Substitutions in a minibinder against antibiotic biosynthesis monooxygenase

The target was antibiotic biosynthesis monooxygenase from Alphaproteobacteria.

Target sequence: MPAFTVLAIHRVKAGMRATWAELATVNAEAARSEPGCLQFDVVLSDEEPNMAFLVEMYVDRAAWDAHLQKPYCRSFMSAIETMLVDRTRMLGGRVET

Starting binder sequence: MTREEYREALEEALESLDGEEPVDDIEVIVTVNEDQFVFIGIDEDGSVFLLSLDRETGEIFMGSPKGISFADLLRKAIEFIDEYFAQ

Backbone model:
């Protein structure tokens, strides 16, 4: 089955991206120990200084749902809620080659 | 959960850090929602300390990219809990 993929696109308020990145790193390091998490990357846009992304891959949708319930994920989401202009999630299956 | 239960959880975490050096001059940002009390400490170098307290279970999460003591942030969290429930 294709890996369940999440692209979380964050538009961060001016001056807050470095703080966002450190908070996202705490979440990412904990997430990588989850049995169903295949990949969790924190990415800063080179072209857009306030844009940043999470690229996440899980064995299935249920593994992503389990991640969302983790204390470190809930804490990350709560911590950043006032740092964001907006956020979009796109969900998909990784094309295997 | 009650104020005393939250305080006890935070105090227990603080006691486990006995003898650790404080992190001076931290800025603290507090976010409260229906699920959590969240305390973000920011030191003078811009490094972050994330401390959260689950409102349903009392579970504490502490995380930082930098391996520094949470003692000062925990003390500020205890003060906040006292003030929050004093209303």

All structures and changes in binding described here were computed, not measured.

The model suggested that G63R left affinity for the target far lower than that of the starting design. Binder G63, in the fourth strand, had only grazed target V26, and with arginine there the binder could not be placed reliably. Glycine has no side chain and tolerates unusual backbone angles, so a long, charged replacement may have crowded the interface or strained the strand. The starting design was kept.

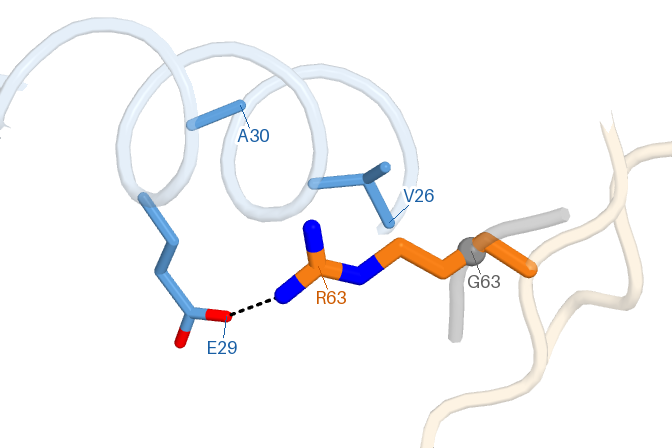
G63R near target V26, E29 and A30, with the old side chain in gray, the new one in orange and target residues in blue. The close-ups each come from a single predicted structure, whose polar contacts are dashed; the text goes by what most predictions agree on, which may be fewer bonds.

For D24E, the predicted effect on affinity was beneficial. The substitution lengthened an acidic side chain in a binder loop by one carbon. Neither residue made lasting contact with the target, so the contacts did not explain the gain. This became the best design so far, and E24 was carried forward.

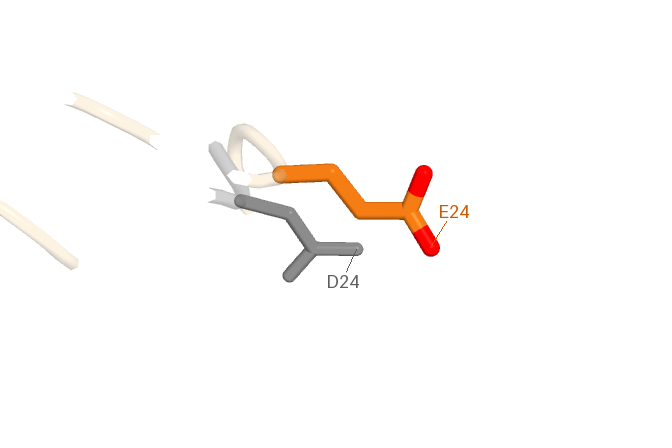
D24E, with no target residue close enough to be drawn.

The computed effect of N33L/D35N/G46S/S64K on binding was strongly negative, and no dependable complex emerged. Binder N33, in the first strand, had hydrogen bonded to target S78 and E81, which a leucine side chain cannot do. The other positions were peripheral: binder D35 had brushed target R74, binder G46 target E22, and binder S64 target V26. Losing the asparagine's bonds was a plausible cause, though it could not be separated from the accompanying changes. None was kept.

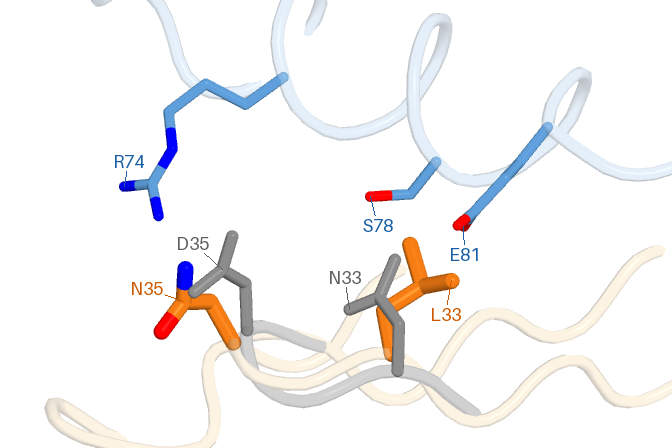
N33L/D35N laid onto the earlier design's pose, beside target R74, S78 and E81.

D35Q/F61L was annotated as sharply affinity-reducing in the prediction. Binder F61, in the fourth strand, had rested against target V26 and Y72, while the loop residue D35 had made only glancing contact with target R74. The new design had no trustworthy binding position. Leucine is hydrophobic but lacks the broad face of a ring, and may have covered that patch poorly. Removing a negative charge near the arginine could also have contributed. Both substitutions were dropped.

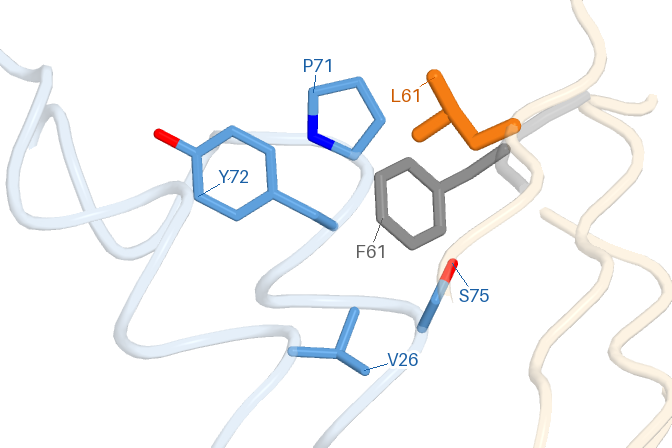
F61L among target V26, P71, Y72 and S75.

Under S52N/S64T, the predicted affinity moved steeply downward. Binder S52, in the third strand, had hydrogen bonded to target S75, and the loop residue S64 had lain at the fringe of target V26. The model could no longer settle on a complex. Asparagine can also form hydrogen bonds, but its longer side chain may not have fitted a gap suited to serine. The threonine's share was unknown, and both serines stayed.

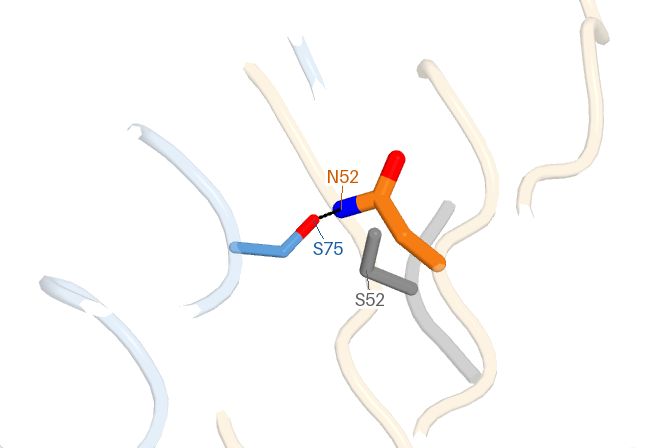
S52N next to target S75.

The model suggested that I26L/I40V/E44A/L74V left affinity higher than in the best design so far. Of these binder positions, only I40, in the second strand, had been in regular contact with the target, lying against L23 and A79. The shorter valine retained target L23 and gave up A79. Elsewhere, binder Q36 picked up a hydrogen bond to target S75 that the preceding best design lacked. Binder positions 26 and 44, in loops, and 74, in the second helix, had no persistent target contact before or after. A small adjustment in how the sheet sat may have helped, but no single substitution could be credited. All four were carried forward.

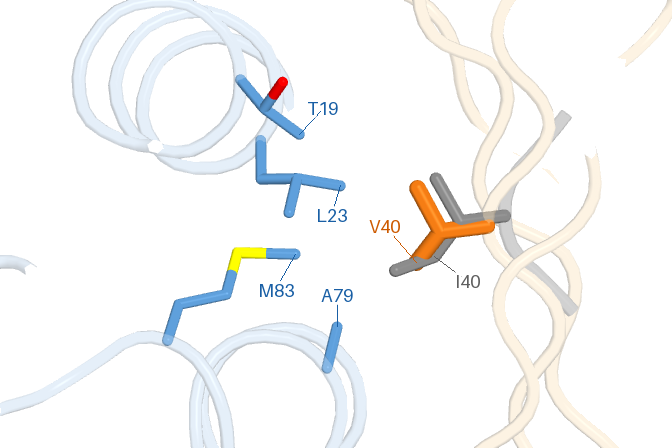
I40V with target T19, L23, A79 and M83.

For L50F, the expected effect on affinity was severely detrimental. Binder L50, in the third strand, had nestled against target L23 and S75 in the middle of the interface. With phenylalanine, the binding position became uncertain. Both side chains are hydrophobic, which suggested that size or shape mattered here, with a rigid ring fitting less well than the branched leucine. L50 was retained.

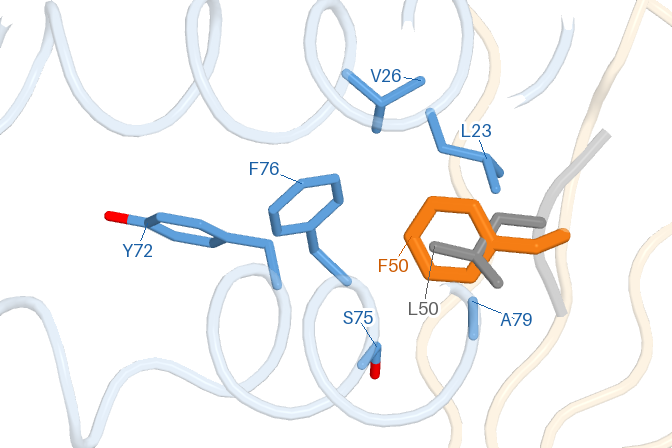
L50F surrounded by target L23, V26, Y72, S75, F76 and A79.

The effect of T31V/F61K on modelled binding was heavily negative, leaving no credible arrangement of the two proteins. Binder T31, in the first strand, had lightly touched target S78, A79, E81 and T82, and valine kept its shape while removing its hydroxyl. Lysine at binder position 61 put a flexible, charged chain where the ring had covered target V26 and Y72. As with F61L, loss of the ring was a likely contributor, but again a second substitution was present. Neither was adopted.

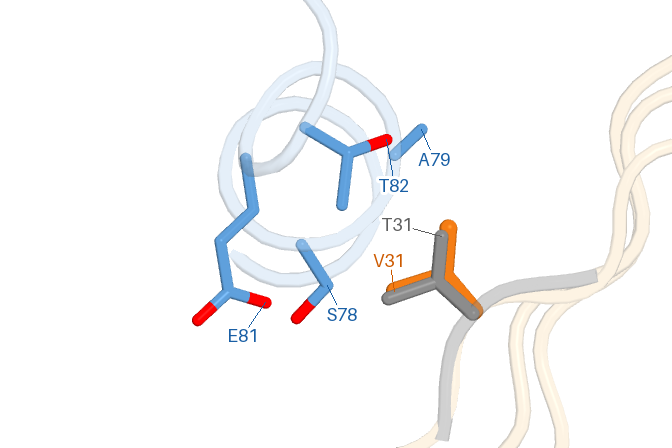
T31V laid onto the earlier design's pose, near target S78, A79, E81 and T82.

The computed annotation for S47H/F49M/I60V was affinity-enhancing. Binder position 47, in the third strand, skimmed target E22 as both serine and histidine. Binder positions 49 and 60, in the third and fourth strands, formed no stable target contacts in either design. The contacts therefore offered no explanation, although these residues flanked the interface residues V48, L50 and F61 of the binder and might have influenced the sheet supporting them. The three substitutions joined the best design so far.

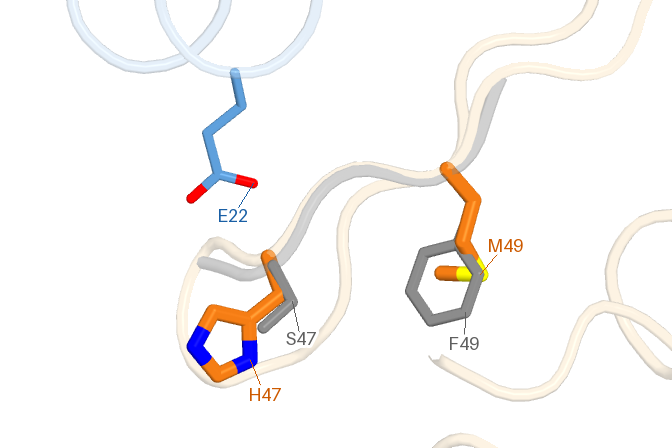
S47H/F49M, with target E22 alongside.

Under Q36T/D54S, affinity was predicted to fall a long way. Binder Q36, in the second strand, had hydrogen bonded to target S75 and S78, whereas the shorter threonine scarcely reached S78. Binder D54, in the third strand, had formed a salt bridge with target R74, and the neutral serine held no steady contact at all. Both replacements were still polar, which suggested that this edge of the site needed reach, a complementary charge or both. The pair was discarded.

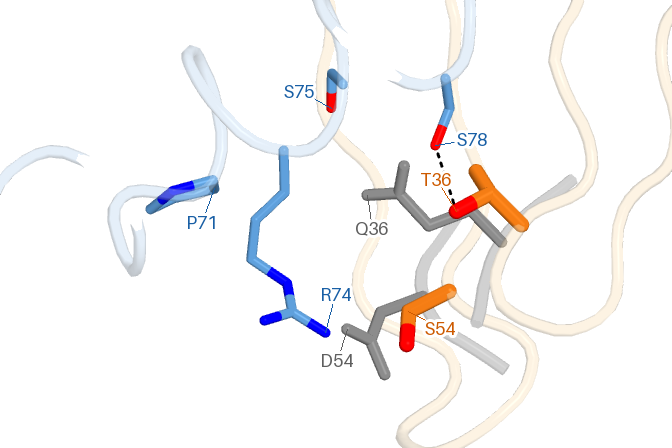
Q36T/D54S facing target P71, R74, S75 and S78.

The model suggested that Q36M/P65T raised affinity above that of the best design so far. At binder position 36, methionine exchanged the glutamine's hydrogen bonds for packing against target R74, S75 and S78. The two side chains are similar in length, so reach may have mattered more than polarity, consistent with the threonine design. In the loop after the fourth strand, binder P65 had leaned on target E22, T25 and V26. Threonine kept the packing on T25, let go of V26 and hydrogen bonded to E22, a natural partner for a hydroxyl. Either change could have supplied the gain, and both were carried forward.

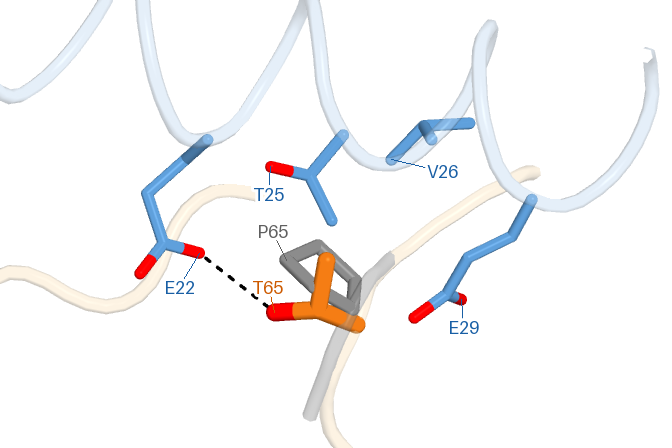
P65T beside target E22, T25, V26 and E29.

For N33S, the predicted effect on affinity was detrimental. The binder's asparagine had hydrogen bonded to target S78 and E81, but serine made only marginal contact with S78. Packing also disappeared between binder V38 and target S78, and between binder F61 and target S75. This lone substitution suggested that the amide both bridged to the target helix and helped seat the rest of the sheet. That reading also fitted the earlier design containing N33L, and N33 stayed.

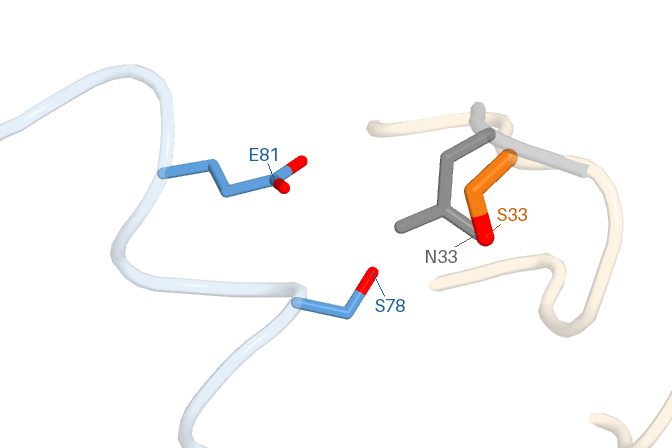
N33S opposite target S78 and E81.

The expected effect of V48S/L50F on binding was markedly negative. Binder V48, in the third strand, had packed against target T19, E22 and L23. Serine remained against T19 and E22 and hydrogen bonded to both, the bond to E22 involving backbone, but lost L23. This time binder F50 had a defined position, adding target V26 and F76 to the leucine's partners, L23 and S75. Binder V40 also gained target M83, while binder F61 lost target S75.

The added contacts thus did not amount to better predicted binding. The ring may have shifted the sheet from its preferred seating, in keeping with L50F alone, and serine may have left target L23 less well covered. Neither substitution was kept.

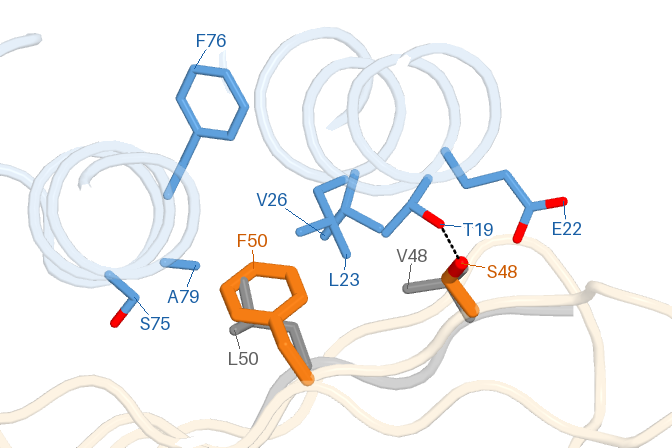
V48S/L50F with target T19, E22, L23, V26, S75, F76 and A79.

L50A/F61L was annotated as greatly reducing computed affinity, with no convincing complex found. Binder L50 had covered target L23 and S75, and neighboring binder F61 had covered target V26, Y72 and S75. Shrinking both probably left the hydrophobic center underfilled, although their separate effects were unresolved. The best design so far was unchanged.

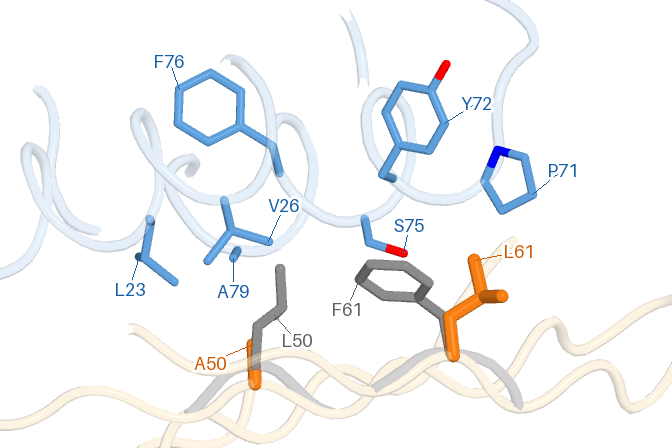
L50A/F61L laid onto the earlier design's pose, among target L23, V26, Y72, S75 and F76.

Under M36W/V38W, modelled affinity dropped sharply. These second-strand binder residues had lain along a target helix, M36 against R74, S75 and S78, and V38 against S78 and A79. With two tryptophans, the binder had no well-defined place on the target. Small residues such as serine and alanine let a sheet approach closely, and the bulky rings may have prevented that approach. M36 and V38 remained.

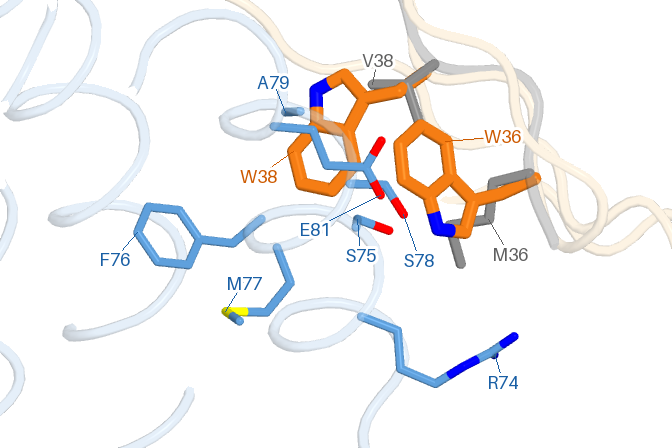
M36W/V38W laid onto the earlier design's pose, along target R74, S75, S78 and A79.

The model suggested that V38A/L50K/E59R/F61W left affinity far lower than before, and it gave no reliable complex. Alanine shortened binder V38, which had met target S78 and A79. Lysine brought a charge to binder position 50, against hydrophobic target L23, and tryptophan enlarged the ring that had fitted target V26, Y72 and S75. Binder E59, in the fourth strand, had no regular target partner. Burying a lysine was a plausible penalty, but any of the changes could have contributed, and none was retained.

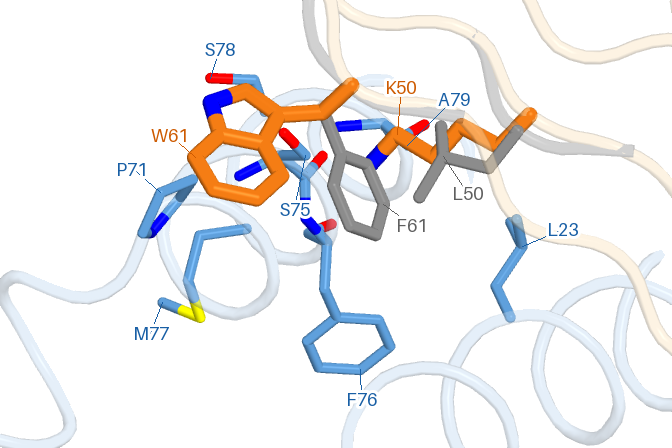
L50K/F61W laid onto the earlier design's pose, near target L23, P71, S75, F76 and A79.

The best design overall was the one completed by Q36M/P65T, which carried D24E/I26L/Q36M/I40V/E44A/S47H/F49M/I60V/P65T/L74V relative to the start. Its predicted binding was far better than the starting design's, and its interface was modelled with confidence.

Final binder sequence: MTREEYREALEEALESLDGEEPVEDLEVIVTVNEDMFVFVGIDADGHVMLLSLDRETGEVFMGSTKGISFADLVRKAIEFIDEYFAQ

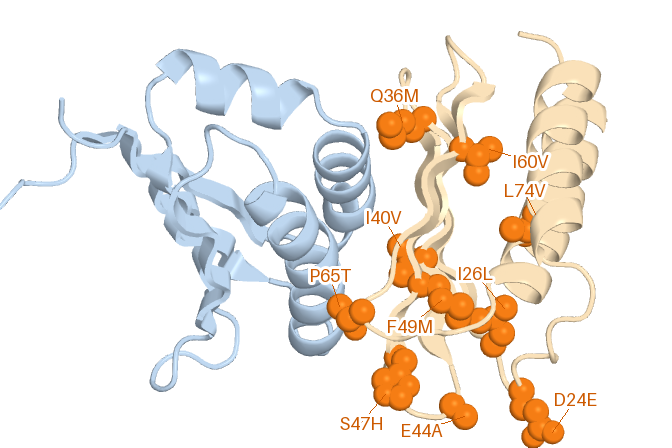
The final complex, with the target in pale blue, the binder in pale orange and side chains that differ from the start as orange spheres.

For this target, the predictions favored a binder sheet with a closely fitted hydrophobic center lying across the target's helices. Binder V38 met target S78 and A79, V40 met L23, and V48 met T19, E22 and L23, all with compact side chains. Binder L50 suited target L23 and S75, and binder F61 supplied a ring against target V26, Y72 and S75. Every design that replaced L50 or F61 was predicted to bind much more weakly, though only L50F was tested alone.

Around that center, the predictions favored an amide at binder position 33 for target S78 and E81, a small hydroxyl at 52 for target S75, and an acid at 54 for target R74. They also favored a long, unbranched side chain at binder position 36 together with threonine at 65, which bonded to target E22. Among these choices, only N33 was supported by a single substitution. The predictions argued against arginine at binder position 63, large rings at 36, 38 or 50, shrinking or charging the hydrophobic center, and shortening the side chains that reached the target's polar edge.